# An antibody Fv against Arabidopsis self-incompatibility protein S1

One aspartate stood out on the target, plant self-incompatibility protein S1 from Arabidopsis: in the starting model, both antibody chains reached it, the heavy with a lysine and the light with an arginine. All structures here were predicted, and every effect on binding was judged from a computed assessment of the interface, not measured.

Target sequence: MNRFLFFISFIAIYSRVNEACEKNEIVIINDLGPGRILQYHCRYPKKDFGVQYLNFDAIKTIQLRDEGFNITKWHCLLKHGLNMRYHKDILVYSQNTRAPQCGQVRVWTARLGMIWFKASYDVPSGRSLYWDY

Starting Fv: VH: EVQLQQSGPELVKPGASVKISCKASGYDFRLSKIHWVKQSHGKSLEWVGYTAPFDDFIGYNQKFKSKATLTLDNSSRTAYMELRSLTSEDSAVYYCVRLLVDDSDKEFLYWGQGTTLTVSS VL: DIKMTQSPSSMYASLGERVTITCKASQGISNYLSWFQQKPGKSPKTLIYRASNLHDGVPSRFSGSGSGQDYSLTISSLEYEDMGIYYCLQRYSEPWTFGAGTKLELK

Folding the sequences together gives this model.
Amino acid sequence: MNRFLFFISFIAIYSRVNEACEKNEIVIINDLGPGRILQYHCRYPKKDFGVQYLNFDAIKTIQLRDEGFNITKWHCLLKHGLNMRYHKDILVYSQNTRAPQCGQVRVWTARLGMIWFKASYDVPSGRSLYWDY
Amino acid sequence: EVQLQQSGPELVKPGASVKISCKASGYDFRLSKIHWVKQSHGKSLEWVGYTAPFDDFIGYNQKFKSKATLTLDNSSRTAYMELRSLTSEDSAVYYCVRLLVDDSDKEFLYWGQGTTLTVSS
Amino acid sequence: DIKMTQSPSSMYASLGERVTITCKASQGISNYLSWFQQKPGKSPKTLIYRASNLHDGVPSRFSGSGSGQDYSLTISSLEYEDMGIYYCLQRYSEPWTFGAGTKLELK
């Protein structure tokens, strides 16, 4: 087997897979109401993005690709309210299979009463989580 | 560039219904709220309500809750407002308005071109 | 509903003049106020968001200020293209409410 042809073939295959595979998205939406700030702290095993803040009506989109050998899992700790009293630590994205997923969307909307979830833009919201406090 | 393309003018008789469309381009439709605003001739503007593809709630101005029905079609990237039991008081220009706020608090508040509705006998 | 009282209802101004238009809200709106312009037969164009920030593509001669209940739009040096009707909009609470408008005409 020609090592040069093998490396070129591997690079070409890798490039085609990356171009055809849309990134997955985590979407966090602050729908708490005017003047209410949403704190979010997202991380996955290899990286912690630190504490971030999102004002009312603002939307954060996090783009990601599944890691090939490990099941990709992301957690975000969401907080709001006086002294950040209301909180929820959420598994916001999980890879469903050992093969990398493409174009997956996970939409998390923070509201005063509950946190709402959509797994696709095209379906009604069907899940909600109560805040802990 | 952000574009909101509304359906054309409507001339209708009292008692009928009409469905006004607002087709979005130049941005991710799924991340924006689409608001609707009524502008009557010689009167101030009035907020009708909003829809968004990421939100299963529809916000209505209580004044319009029995008059208007707001819907979305994500596959065509189009928001709709249906107005029913039309009277001459419903004659106005109706705007769709896109609202997006990014994570740096920059706002994008863009208006469609408007749809003129005339209700006459 | 939050009432928005806009003044003046109309005004004449000369090219190059500094113009100020005001809106007063019936309660505090925490800078959730937008200004927009509408020319005859045209759709509105947003000028200012969150009381003081220029909307995308808006000339720097426009500025917004205020807090709480009291807000102002200023045009530092009037240009011919600035003729039209100006409105304020609060989005602090639903329903959104609008000022009655200020018609700006060339003197």

Antibody residues carry H: or L: and are numbered sequentially along each chain; target residues have no prefix. Each mutant was compared with the template, the best design so far, from which it was made.

That aspartate, Asp57, paired with L:Arg91 and H:Lys33, and the lysine also bridged to Asp31. CDR-H3 ran alongside the Asp57 to Lys60 strand, while CDR-H1 and CDR-H2 covered Val27, Ile29, Trp116 and Tyr121.

## CDR-H3 and its neighbours along the strands

With H:Asp103 changed to Ala, predicted affinity rose sharply, and this mutant became the template. The aspartate had formed a salt bridge with Lys60. Alanine still lay against that lysine and gained a main-chain hydrogen bond to the Ile59 backbone. A small, neutral side chain probably let the loop settle against the strand, which may have been worth more than the ion pair.

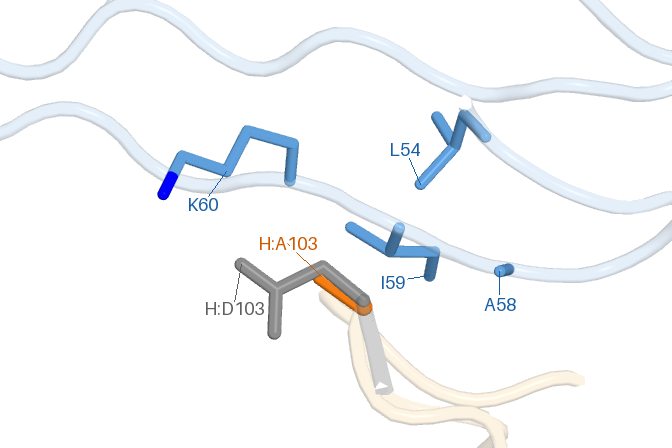
H:Asp103 to Ala beside Ala58, Ile59 and Lys60, with the old side chain gray, the new one orange and target residues blue. Only one of the repeated predictions is pictured each time, with dashes for its possible hydrogen bonds; the description keeps to bonds found in a majority of the models.

Combining H:Asp56 to Ser, H:Val101 to Asp and L:Tyr32 to Pro ranked far worse. In the template, H:Asp56 paired with Lys118, L:Tyr32 grazed Phe56, and H:Val101 rested on Asp57 and Ala58 while bonding to the Ile59 backbone. The mutant could not be placed reliably. A carboxylate beside Asp57 was a plausible liability, though the edits were not separated.

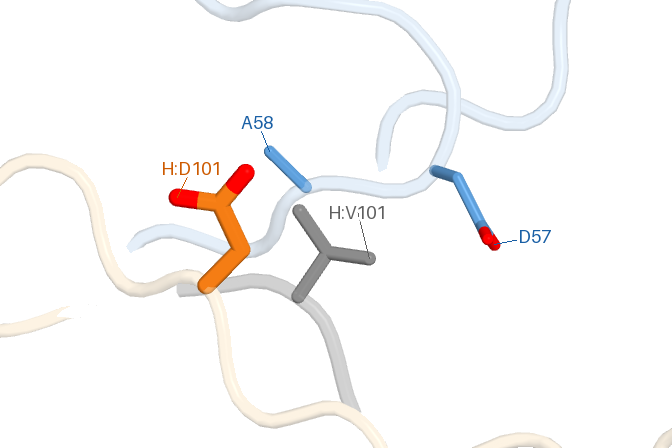
H:Val101 to Asp, next to Asp57 and Ala58.

A mutant carrying H:Arg30 to Tyr, H:Leu31 to Glu and H:Phe54 to Ile was predicted to bind far more weakly. The arginine had leaned on Tyr121, the leucine on Val27 and Ile59, and the phenylalanine on Ile29. No trustworthy pose emerged, so I could only suspect the cost of putting glutamate on a hydrophobic patch.

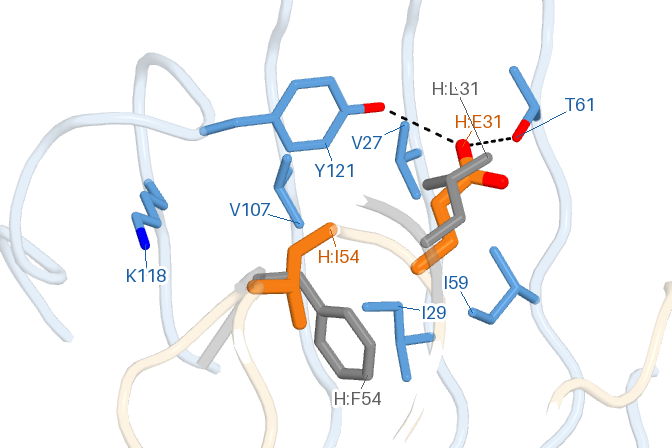
H:Phe54 to Ile and H:Leu31 to Glu, with Val27, Ile29, Ile59 and Tyr121.

H:Phe54 to Tyr, H:Asp56 to Thr and H:Val101 to Pro together underperformed badly in silico. These positions had met Ile29, Lys118 and the Asp57 to Ile59 stretch, respectively, and the new complex was too uncertain to read. Proline restricts the backbone and lacks an amide hydrogen, so it may have disturbed the pairing with Ile59, but the other edits could have contributed.

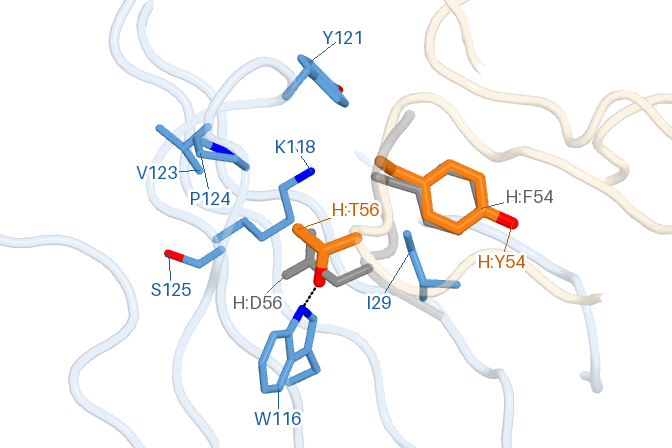
H:Phe54 to Tyr and H:Asp56 to Thr, near Ile29, Trp116, Lys118 and Tyr121.

## CDR-H2 and CDR-H1 on the sheet

Changing H:Asp55 to Ser raised predicted affinity, and the edit joined the template. The aspartate had paired with Arg111 but also sat close to Asp31, so removing that repulsion plausibly outweighed losing the salt bridge. The serine made a backbone hydrogen bond to Ser125. Nearby, H:Phe54 reached Asp31, H:Asp28 bonded to Tyr121, and H:Arg30 bonded to the Ala119 backbone.

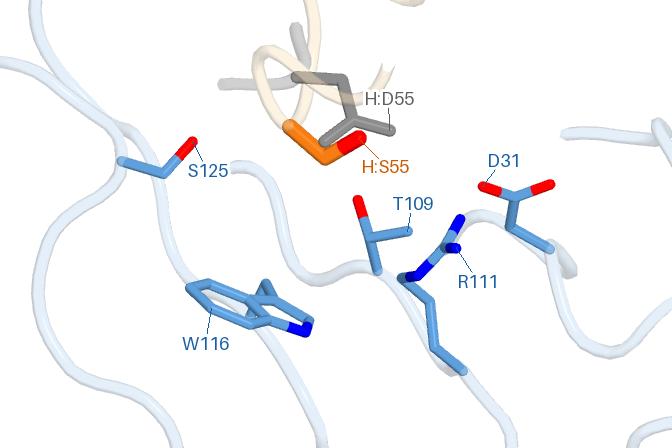
H:Asp55 to Ser among Asp31, Arg111, Trp116 and Ser125.

H:Phe54 to Met ranked worse. The ring had covered Ile29, Asp31 and Thr109; methionine kept Ile29 but turned toward Ile59 and Tyr121. H:Asp28 and H:Phe29 lost their hold on Tyr121, while framework H:Asn74 bonded to its backbone. With contacts both gained and lost, the cause was unclear.

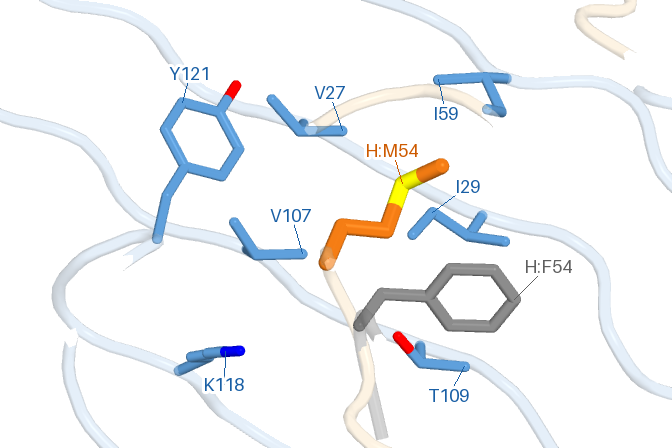
H:Phe54 to Met, with Ile29, Ile59, Thr109 and Tyr121.

When H:Leu31 went to Ile, predicted affinity fell. Leucine had nestled against Val27, Ile59 and Val107, whereas isoleucine only brushed Ile59 and Tyr121. Since the two are isomers, shape seemed to matter: branching nearer the backbone probably filled this patch less well.

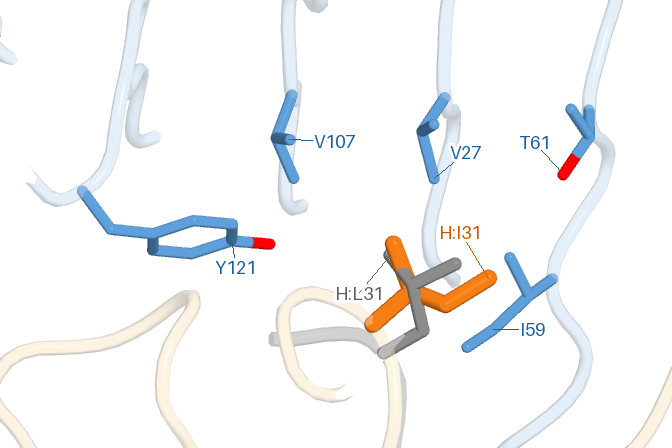
H:Leu31 to Ile, facing Val27, Ile59, Val107 and Tyr121.

## CDR-L3 at the rim

Changing L:Ser93 to Phe left predicted affinity about level, and the template stayed. Serine had only skimmed Pro34, and the ring found no lasting partner. H:Asp28 and H:Phe29 let go of Tyr121 here too, so that loss alone was a poor explanation for weaker predictions.

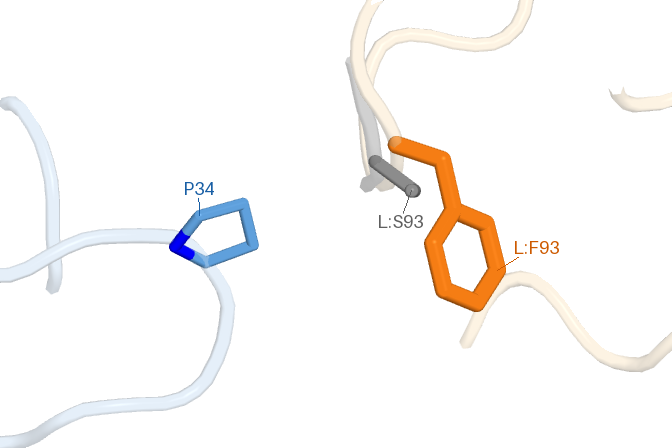
L:Ser93 to Phe, near Pro34.

## Around Ile29 and the acidic pair

The H:Phe54 to Asn mutant was predicted to bind more weakly. Asparagine touched Ile29 and Tyr121 but, like methionine, gave up Asp31 and Thr109. A polar amide may also have been a poor neighbour for the isoleucine.

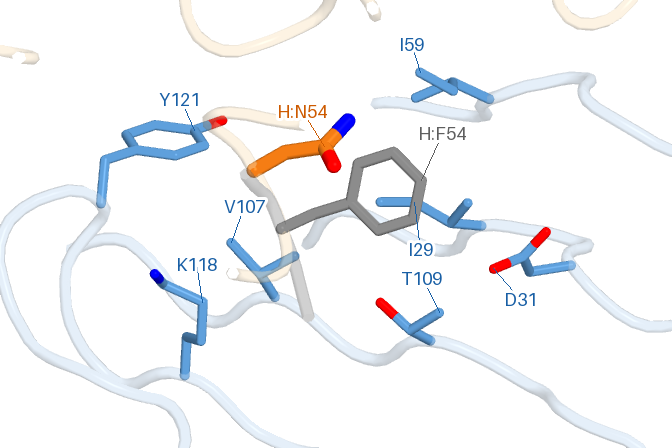
H:Phe54 to Asn, with Ile29, Asp31, Thr109 and Tyr121.

Taking H:Lys33 to Tyr made predicted affinity fall steeply. Salt bridges to Asp31 and Asp57 gave way to a hydrogen bond with Asp57. The neighbouring carboxylates apparently needed a positive charge, which a hydroxyl could not supply.

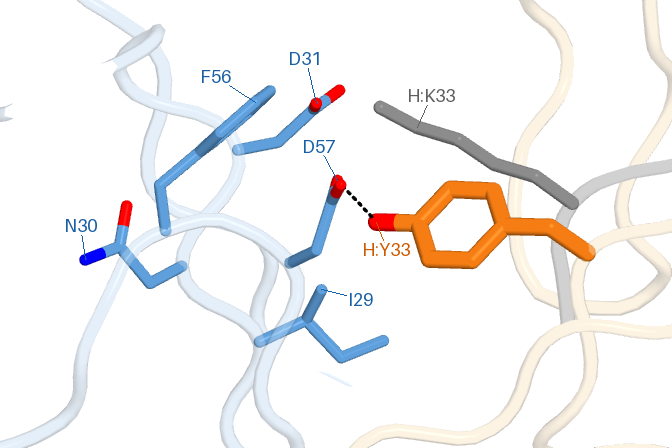
H:Lys33 to Tyr, opposite Asp31 and Asp57.

Together, H:Arg30 to His, H:Phe54 to Tyr and L:Ser30 to Leu ranked about the same as the template and were not kept. In a shifted pose, histidine retained Tyr121 but lost Val105 and Ala119, and tyrosine traded Asp31 and Thr109 for Tyr121. The leucine brushed Pro34 and Gly35, where serine had had no stable contact, and L:Tyr32 settled on Pro34 and Phe56. Gains and losses may have cancelled.

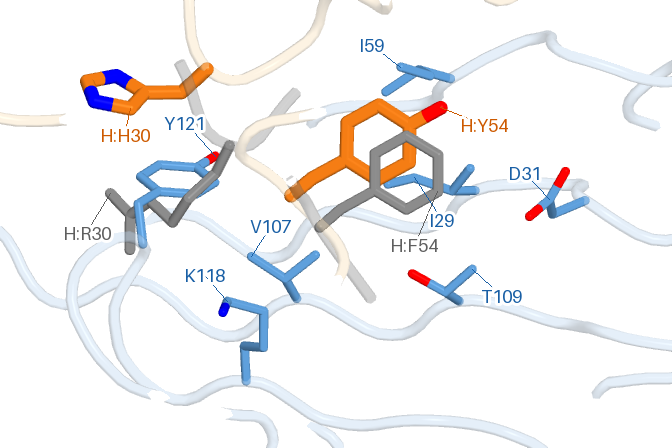
H:Phe54 to Tyr and H:Arg30 to His, around Ile29, Thr109 and Tyr121.

Predicted affinity for H:Asp28 to Tyr, H:Lys33 to Pro and H:Phe54 to Leu in combination was far lower. The pose moved, H:28 lost its bond to Tyr121, and proline offered nothing to Asp31 or Asp57, although leucine lay on Ile29, Val107 and Tyr121. Given the earlier single edit at H:33, the missing lysine was the likeliest cause.

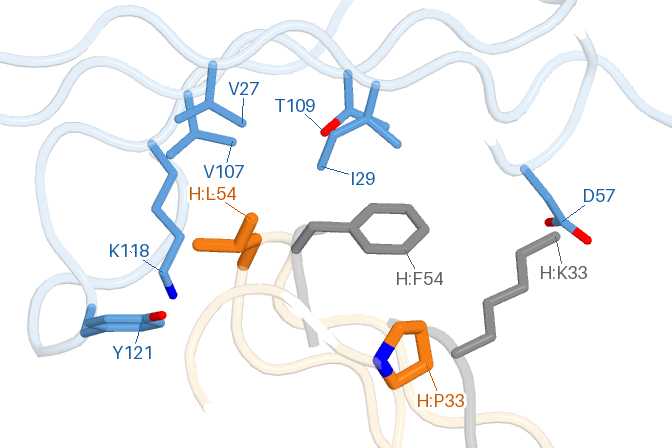
H:Phe54 to Leu and H:Lys33 to Pro, with Ile29, Asp57, Val107 and Tyr121.

## The Trp116 to Ser125 flank

On its own, H:Asp56 to Thr underperformed in silico. The aspartate had paired with Lys118 and hydrogen-bonded to Ser125, including its backbone; threonine merely grazed Trp116. Those bonds went without adequate replacement, it seemed, and a beta-branched residue may also have suited the loop poorly.

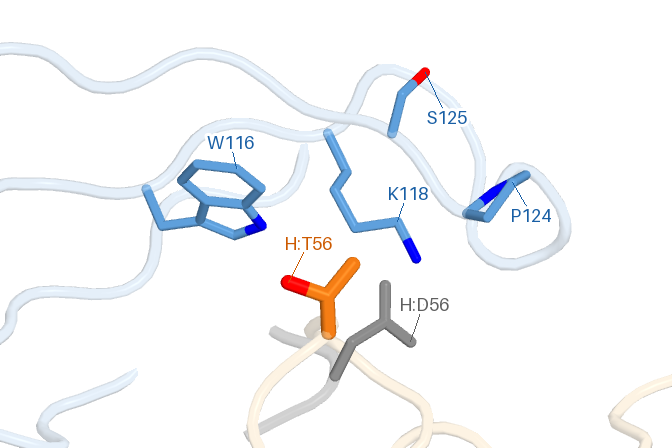
H:Asp56 to Thr, beside Trp116, Lys118 and Ser125.

A mutant with H:Arg30 to His, H:Asp56 to Gly and L:Ser30 to Leu was predicted to bind more tightly and became the template. Histidine kept only Tyr121, glycine gave up the bonds to Lys118 and Ser125, and leucine just reached Gly35. The gains lay elsewhere: as the pose shifted, H:Ser55 made a backbone hydrogen bond to Trp116, H:Phe57 met Met114, and H:Asn74 bonded to the Tyr121 backbone.

The same histidine and leucine had appeared in the neutral mutant with H:Tyr54. Glycine's flexibility might therefore have helped reseat CDR-H2, but the two mutants also differed at H:54, so no single edit could take the credit.

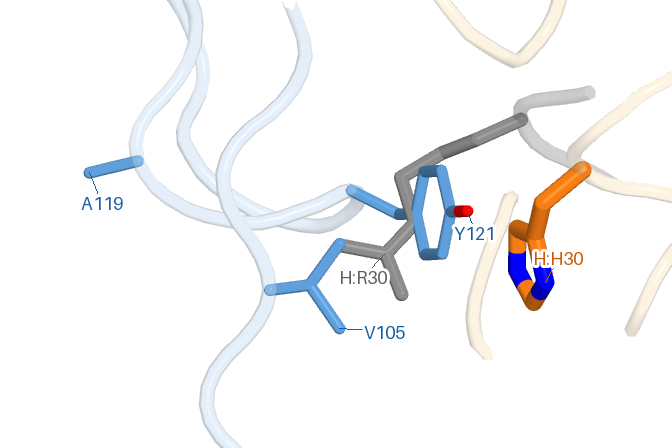
H:Arg30 to His, with Val105, Ala119 and Tyr121.

## The Val27, Ile29 and Ile59 patch

H:Leu31 to Tyr, H:Gly56 to Ser and H:Ala103 to Gly, made together, ranked worse. Tyrosine kept Val27 and Ile59, added Thr61 and Tyr121, and bonded to Glu25, while serine bonded to Lys118. Glycine at H:103, however, lost the main-chain bond to Ile59 and the contact with Lys60. A looser CDR-H3 may have outweighed the additions, though that edit was not isolated.

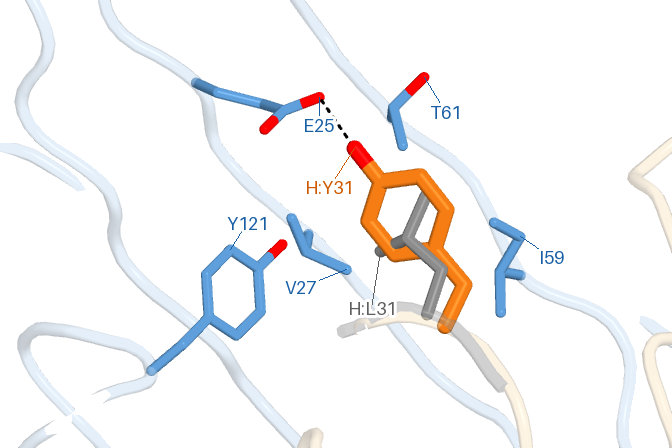
H:Leu31 to Tyr among Glu25, Val27, Ile59, Thr61 and Tyr121.

Trimming H:Phe54 to Ala made little difference to predicted affinity, and the template kept phenylalanine. Packing on Ile29 and Thr109 disappeared, as did the H:Ser55 bond to Trp116 and the H:Phe57 contact with Met114. In exchange, alanine touched Tyr121, and both it and H:Pro53 made backbone bonds to Lys118. With this template, the loop could apparently compensate for the missing ring.

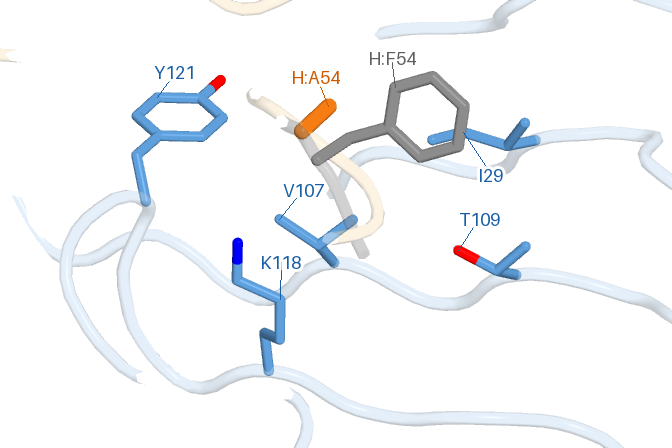
H:Phe54 to Ala, near Ile29, Thr109, Lys118 and Tyr121.

With H:Tyr27 to Asn, H:Leu31 to Gly and H:Phe54 to Leu, predicted affinity fell. Asparagine lost a faint contact with Glu25, and glycine left Val27 and scarcely reached Ile59. The new leucine spread over Val27, Ile29, Ile59, Val107 and Tyr121, and CDR-H2 again exchanged its Trp116 bond and Met114 contact for bonds to Lys118. Losing H:Leu31 was a reasonable suspect, given the isoleucine result.

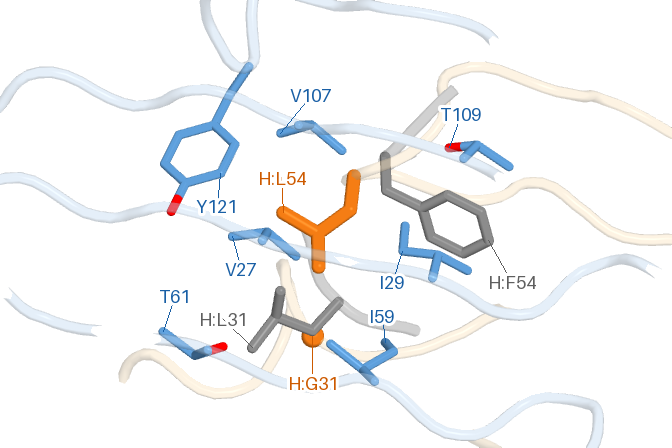
H:Phe54 to Leu and H:Leu31 to Gly, over Val27, Ile29, Ile59 and Val107.

## The whole interface

The best design carried H:Arg30 to His, H:Asp55 to Ser, H:Asp56 to Gly, H:Asp103 to Ala and L:Ser30 to Leu. It far outperformed the starting Fv in silico, with a confidently modelled interface.

Final Fv: VH: EVQLQQSGPELVKPGASVKISCKASGYDFHLSKIHWVKQSHGKSLEWVGYTAPFSGFIGYNQKFKSKATLTLDNSSRTAYMELRSLTSEDSAVYYCVRLLVDASDKEFLYWGQGTTLTVSS VL: DIKMTQSPSSMYASLGERVTITCKASQGILNYLSWFQQKPGKSPKTLIYRASNLHDGVPSRFSGSGSGQDYSLTISSLEYEDMGIYYCLQRYSEPWTFGAGTKLELK

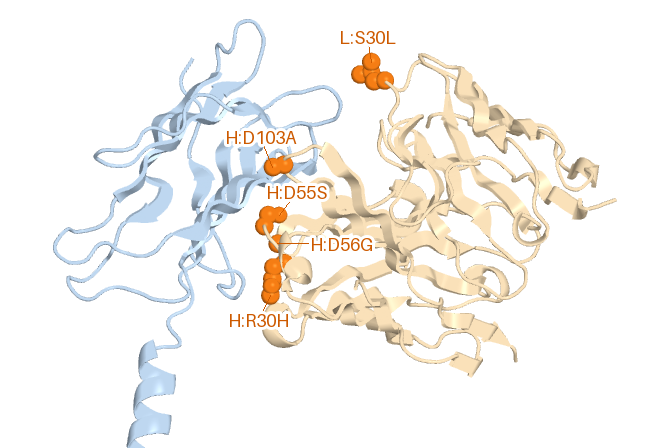
The final complex, with the target pale blue, the Fv pale orange and side chains that differ from the start as orange spheres.

The predictions favored a positive charge at H:33, facing Asp31 and Asp57, and leucine at H:31, on Val27 and Ile59. They preferred alanine at H:103, whose backbone joined that of H:Val101 in pairing with Ile59. In CDR-H2 they favored small, neutral residues: serine at H:55 and, in combination with other edits, glycine at H:56. Phenylalanine was never bettered at H:54, although alanine matched it in the final template. H:Phe57 on Arg111, Met114 and Trp116, H:Asp105 on Asn55, and L:Arg91 on Asp57 also carried the modelled interface but were never varied.

The predictions argued against aspartate at H:55 or H:103, even where it made a salt bridge, and against beta-branching at H:31 or H:56, methionine or asparagine at H:54, and losing the lysine at H:33. Less certainly, because they came only in combined edits, acids at H:31 or H:101 and proline at H:101 were also disfavored.